Designing a nanobody against ImmR

The target was ImmR, a helix-turn-helix transcriptional regulator from Eubacteriales, and the sequence used may represent just one domain of it. The binder was a 120-residue nanobody.

Target sequence: MIKMYKRIRDLREDHDLSQEQLAEYLHISQSTYSRYESGYLDIPSAVLIALSQFYKVSVDYLLGLTD

Starting nanobody: QVKLQQSGGGLVQPGGSLRLSCAASESIFDTGVVGWYRQAPGNQRELVATIFGDGSTNYADSVKGRFTISRDNAKNTVYLQMNNLEPGDTAVYYCNLVEPLPGGRIGSYWGQGTQVTVSS

Backbone model:
């Protein structure tokens, strides 16, 4: 899901947040977060839901299924 | 300002159980994520359990099947039920609430710590 990864990165950058800050929110390591954001690791559904709650956007938006 | 008050620790024998509580002074937000951490002397603090705003949970391998994290929204409290305790579970346990704040900021709040000691 190339659109999903770009969208997640853009949301973080648009909010002036570091990967470390999102990792802190999710209670994971920064390296794990980086691997999620780059697509090296599949993003667990709980993480997608948490990000949707953090940014106040739908999971469909994060997945790139809506604009 | 959110304050986290912990309770429920103590001394138990191997195989025993304890329930830790982490009470927030304000309503726990839908978007807040709570982790329980532990730190044994001479070790770095490690995550043992997480509960997300939607109620989903995650556990460290070392505690999976023995510990259960849960939340009571009416009481603004997160719990860690610890069963079948082992000497290796001896540590100070901390809860950490992390929430989004307006303006793209993050709020991170720690409880004061609760000692758990497992000895024969």
């Amino acid at each position: 899901m190339i659109k999903m990864y770009k969208r997640i990165r853009d949301l973080r950058e648009d909010h002036d947040l570091s990967q470390e800050q999102l990792a802190e929110y999710l209670h994971i390591s920064q390296s794990t977060y980086s691997r999620y954001e780059s697509g090296y690791l599949d993003i667990p559904s709980a993480v997608l839901i948490a990000l949707s709650q953090f940014y106040k956007v739908s999971v469909d938006y994060l997945l790139g299924l809506t604009d | 300002q959110v304050k986290l008050q912990q309770s429920g620790g103590g001394l138990v024998q191997p195989g025993g159980s304890l329930r830790l509580s982490c009470a927030a002074s304000e309503s726990i937000f839908d978007t807040g994520v709570v982790g329980w951490y532990r730190q044994a002397p001479g070790n770095q603090r490690e995550l043992v359990a997480t509960i997300f705003g939607d109620g989903s949970t995650n556990y460290a391998d070392s505690v999976k099947g023995r510990f259960t994290i849960s939340r009571d929204n009416a009481k603004n409290t997160v719990y860690l039920q610890m069963n079948n305790l082992e000497p290796g579970d001896t540590a100070v346990y901390y809860c950490n609430l992390v929430e989004p704040l307006p303006g793209g900021r993050i709020g991170s709040y720690w409880g004061q710590g609760t000692q758990v000691t497992v000895s024969s």

The site on the target comprised helical residues H15, Q21, L22, E24, Y25, L26, A46, I49, A50, Q53 and F54, together with loop residues L17 and H27. The nanobody faced it with its three binding loops (CDR1, CDR2 and CDR3) and part of its framework. Numbering runs sequentially along each chain and follows no antibody scheme.

All structures and changes in binding described here were computed, not measured. Each mutant was made from the running best, initially the starting nanobody, and compared with it. Substitutions are always in the binder.

Introducing G35N, D54S and S56Y gave a large decline in predicted binding. The backbone of G35, in CDR1, had hydrogen-bonded to target H27, while in CDR2, D54 had rested against target I49 and S56 had grazed target A46. The mutant could not be placed reliably on the target. Crowding by asparagine or tyrosine was plausible, but no single substitution could be blamed.

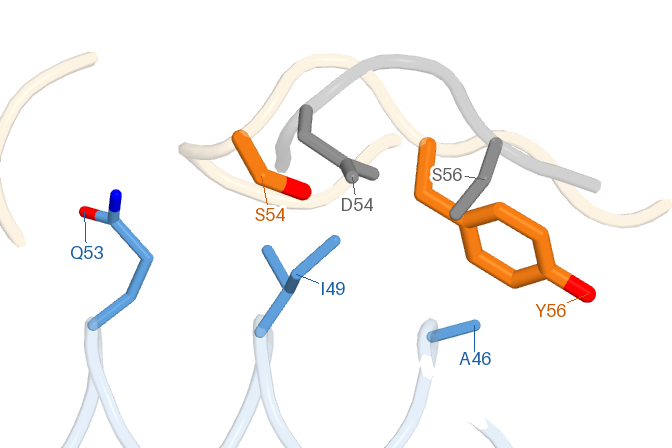
D54S and S56Y near target A46, I49 and Q53, with old side chains in gray, new ones in orange and target residues in blue. Throughout, dashed lines are the polar contacts of just the one model drawn; the description keeps to bonds found in a majority of the models.

The complex bearing F52V was predicted to be far looser than with the running best. The ring of F52, in CDR2, had lain across target A46 and A50, and with valine no dependable binding geometry emerged. Alanines leave room on a helix surface for a large side chain, and valine was probably too short to fill it.

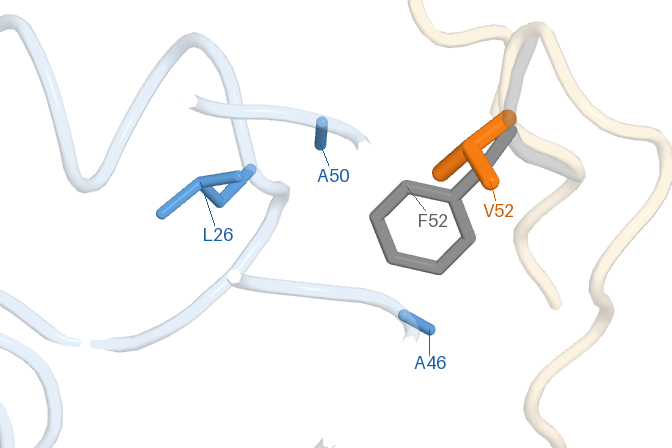
F52V laid onto the earlier design's pose, with target L26, A46 and A50.

Once D54S was introduced alone, the predicted interaction strengthened. Serine only brushed target I49, where aspartate had pressed against it, and I106 in CDR3 gained contact with target E24. Holding a charge against a hydrophobic side chain costs it water, so a small neutral residue may have relieved a penalty. This mutant became the running best.

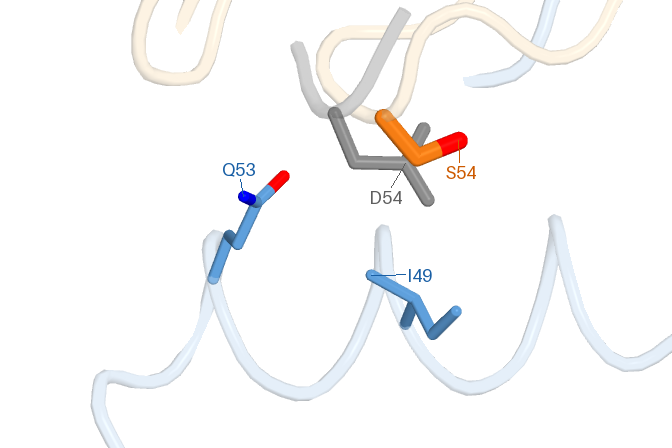
D54S beside target I49 and Q53.

For the I106L variant, the predicted strength of binding persisted. Isoleucine had met target Q21, E24 and F54, whereas leucine settled against target L26, and framework residue Y37 lost its packing against target H27. The rearranged contacts apparently balanced out, and I106 was kept.

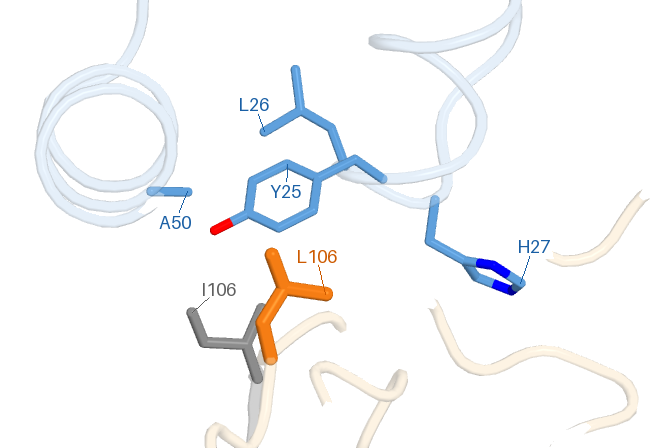
I106L with the old binder laid onto the new pose, showing target Y25, L26, H27 and A50.

With V33I, S56I and N58D, predicted affinity for the target improved. In CDR1, I33 kept valine's contacts with target Y25 and H27, including the backbone hydrogen bond to H27, and also reached L26. I56 sat firmly on target A46, which serine had only skimmed. Position 58 made no lasting contact before or after, and I106 lost its contact with target E24. Added hydrophobic burial was a likely explanation, though the credit belonged to the group. All three were carried into the new running best.

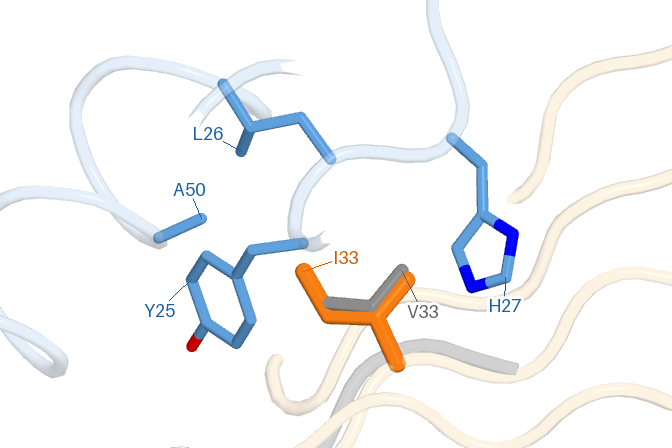
V33I among target Y25, L26, H27 and A50.

Introducing F52L, E99D and S108R produced a steep drop in predicted binding. Leucine retained target A46 but lost A50. In CDR3, position 99 stayed at the fringe of target Y25, and R108 replaced serine's hydrogen bond to target E24 with a salt bridge and packing. The lost coverage of A50 may have mattered most, and the new charge pair did not rescue the combination.

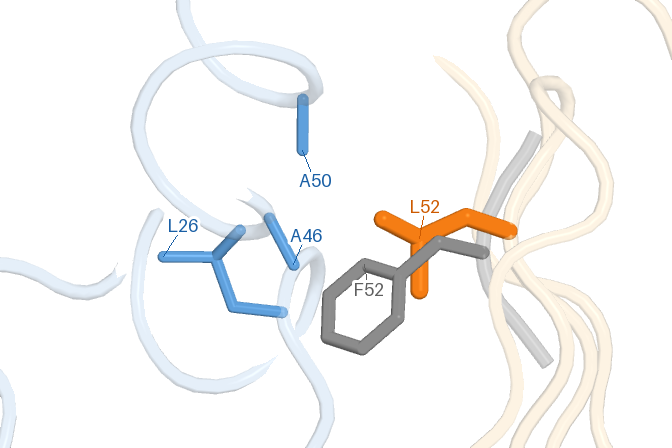
F52L facing target L26, A46 and A50.

The complex bearing F52L, E99G and R105K was expected to be much looser than with the running best, and its geometry was uncertain. E99 and R105, both in CDR3, had made only glancing contact with target Y25 and F54, respectively. Losing the F52 ring from target A46 and A50 was again the main suspect, although glycine could also have made CDR3 floppier.

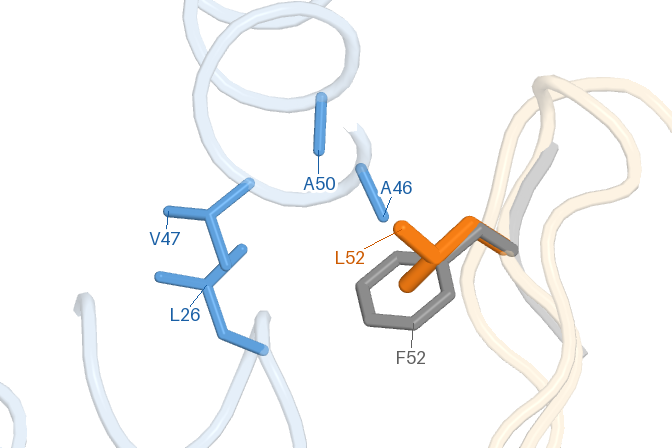
F52L laid onto the earlier design's pose, with target L26, A46, V47 and A50.

Once R105S was introduced, the modelled interaction persisted essentially unaltered. A faint contact with target F54 gave way to a faint one with L17, and binder I106 regained target E24. The arginine's length and charge seemed to contribute little here. The running best stayed as it was.

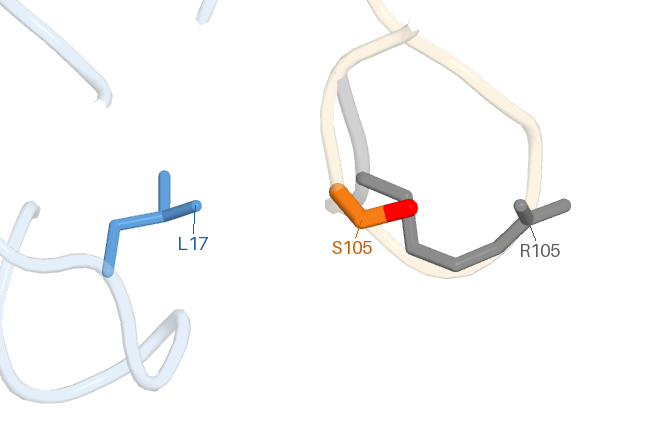
R105S near target L17.

For the I56G variant, the predicted strength of binding shrank sharply. Glycine made no steady contact where isoleucine had covered target A46, and closer contact between binder S54 and target I49 did not compensate. This single substitution suggested that the hydrophobic side chain mattered, though glycine's flexibility may have added to the loss.

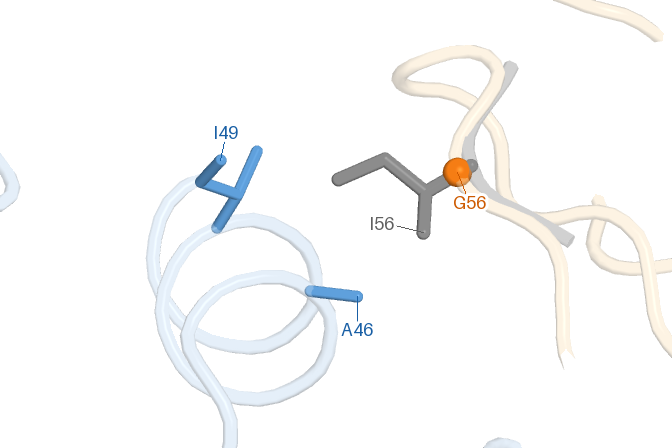
I56G beside target A46 and I49.

With T50Y, G53Y and R105T, predicted affinity worsened greatly, and no trustworthy complex was obtained. In CDR2, T50 had sat against target H27 and G53 had just reached target Q53, while R105 had skimmed target F54. Since position 105 had already tolerated serine, the likelier cause was forcing tyrosines into spaces held by small residues.

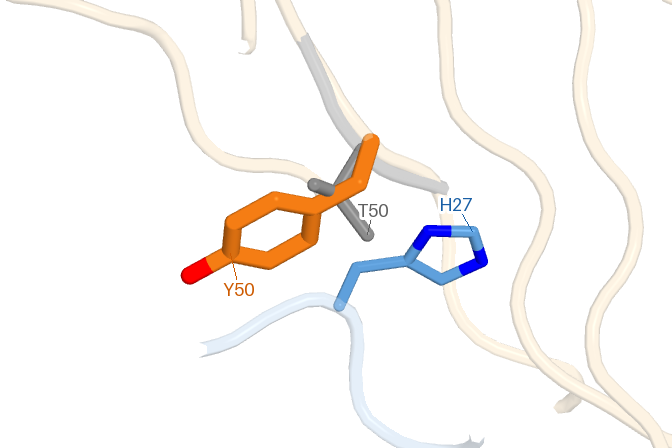
T50Y laid onto the earlier design's pose, next to target H27.

Introducing G35A, V98R and P100G brought a decline in predicted binding. A35 pressed on target H27, which glycine by then only grazed. In CDR3, R98 kept valine's contacts with target E24 and Y25, reached H27 and hydrogen-bonded to the E24 backbone, but G100 largely gave up proline's hold on target Y25 and F54. Elsewhere, binder S54 and I106 gained contact with target I49 and Y25, respectively, while binder L47 lost H27 and S108 lost its bond to E24. The gains apparently could not offset these losses, which perhaps included the stiffness proline gives a loop.

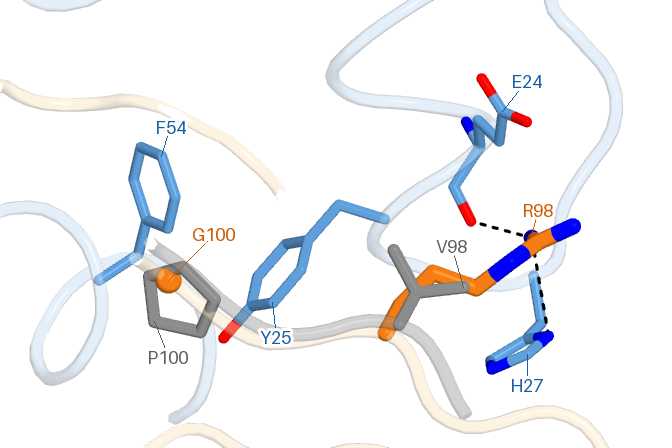
V98R and P100G with target E24, Y25, H27 and F54.

The complex bearing T31Y, G35Q and G104I was predicted to be far looser than with the running best, with no reliable placement. T31, in CDR1, had contacted target Q53 and bonded through its backbone to Y25. G35 had lain near target H27, and G104, in CDR3, near target H15, L17 and F54. Every substitution added bulk, so any of them might have obstructed the fit.

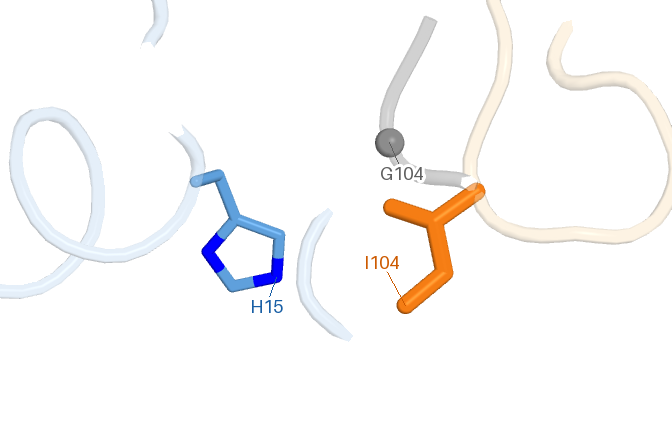
G104I laid onto the earlier design's pose, near target H15.

Once F52Y, G53A and I56V were introduced, the predicted interaction weakened. Y52 still covered target A46 and A50, V56 still met A46, and A53 remained marginal to target Q53. The contacts therefore did not explain the loss. An added hydroxyl on a nonpolar patch, a smaller side chain at 56 or a less accommodating backbone at 53 could each have contributed.

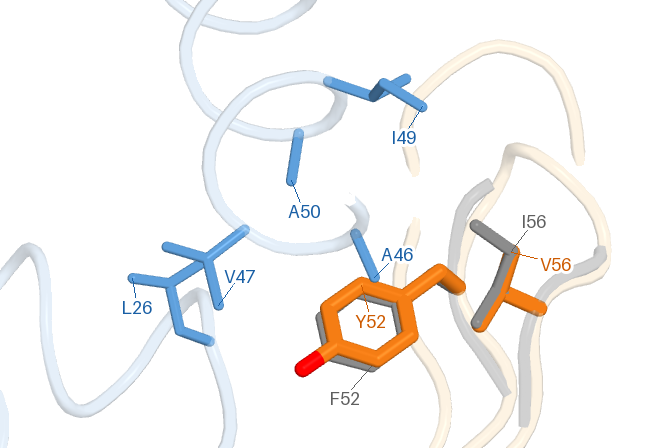
F52Y and I56V with target L26, A46, V47, I49 and A50.

For the T50S variant, the computed strength of binding shrank. Threonine had fitted against target H27, while serine scarcely reached it. The two differ by just a methyl group, which suggested that this methyl helped seat the histidine ring.

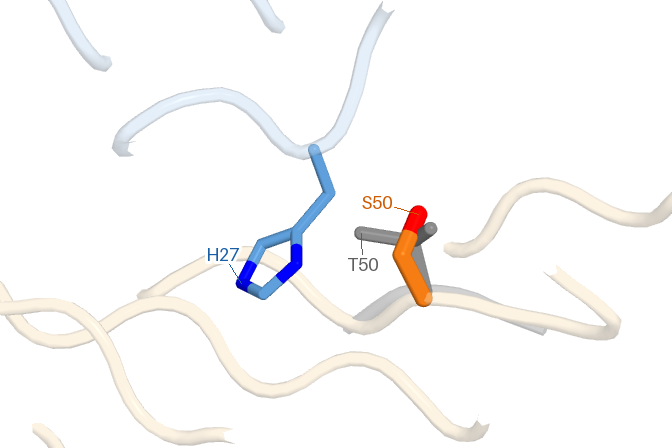
T50S beside target H27.

With I33Y, predicted affinity worsened severely, and the binding geometry became unresolved. Isoleucine had nestled against target Y25, L26 and H27, its backbone bonded to H27. A space that accepted valine and isoleucine was probably too tight for tyrosine.

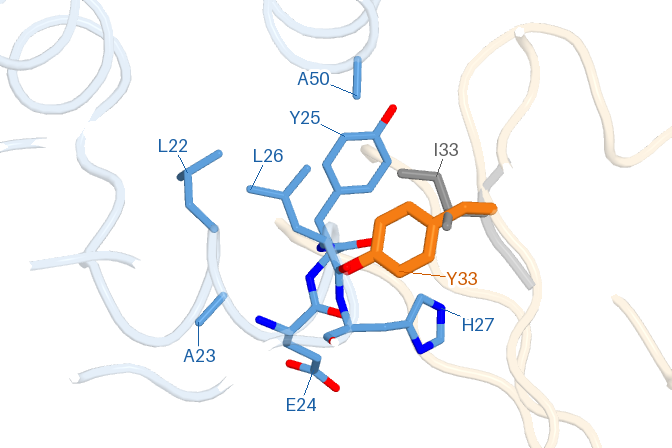
I33Y laid onto the earlier design's pose, with target L22 through H27 and A50.

Introducing D30Y gave no appreciable shift in predicted binding. Both side chains at this CDR1 position made only slight contact with target Q53, so it was probably too peripheral for size or charge to matter much. D30 was retained.

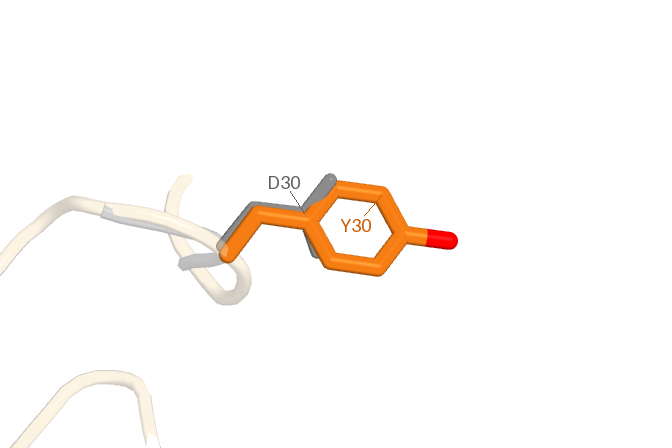
D30Y, with no target residue close enough to be drawn.

The complex bearing T50D, F52V and P100V was expected to be much looser than with the running best, and could not be modelled convincingly. The original residues had engaged target H27, the A46 and A50 patch, and the Y25 and F54 rings, respectively. F52V alone had already been very costly in an earlier design, so little could be concluded about the other two.

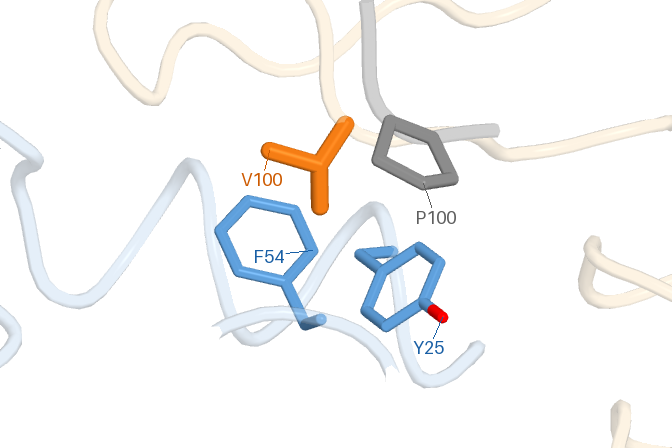
P100V laid onto the earlier design's pose, with target Y25 and F54.

The best design overall carried V33I, D54S, S56I and N58D. Its interface was modelled with confidence, and its predicted binding was far better than that of the starting nanobody.

Final nanobody: QVKLQQSGGGLVQPGGSLRLSCAASESIFDTGIVGWYRQAPGNQRELVATIFGSGITDYADSVKGRFTISRDNAKNTVYLQMNNLEPGDTAVYYCNLVEPLPGGRIGSYWGQGTQVTVSS

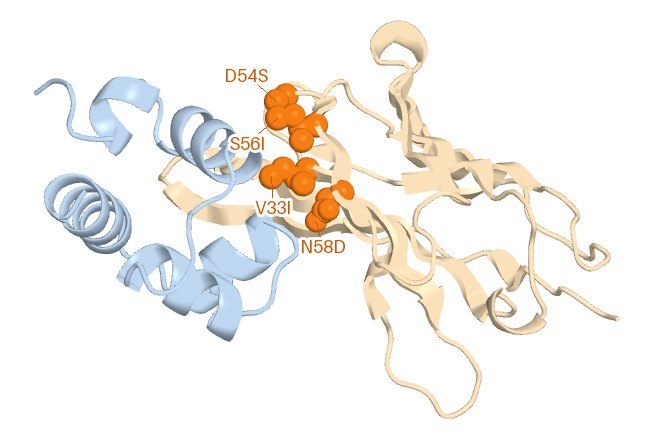
The whole final complex, with the target in pale blue, the binder in pale orange and side chains that differ from the start as orange spheres.

Taken together, the predictions favored a snug enclosure for target H27, formed by binder I33, Y37, L47, T50 and N96, with hydrogen bonds from Y37 and the I33 backbone. Position 33 suited a branched aliphatic residue but not tyrosine, and position 50 suited threonine over serine. Every mutant that enlarged G35 did worse, though always alongside other substitutions.

Over target A46 and A50, the predictions favored phenylalanine at binder position 52, where no mutant carrying a replacement held up, and isoleucine at 56. Beside target I49, they preferred a small neutral serine at 54 to aspartate. Around target Q21, E24, Y25 and F54, the best design kept nonpolar contacts from V98, P100 and I106, with leucine tolerated at 106, and hydrogen bonds from S108 to E24 and from the T31 backbone to Y25. Binder positions 30 and 105 appeared permissive. The changes to avoid, by these predictions, were shrinking the side chains that cover the target's alanines, crowding H27, and giving up close nonpolar packing while adding a charged contact.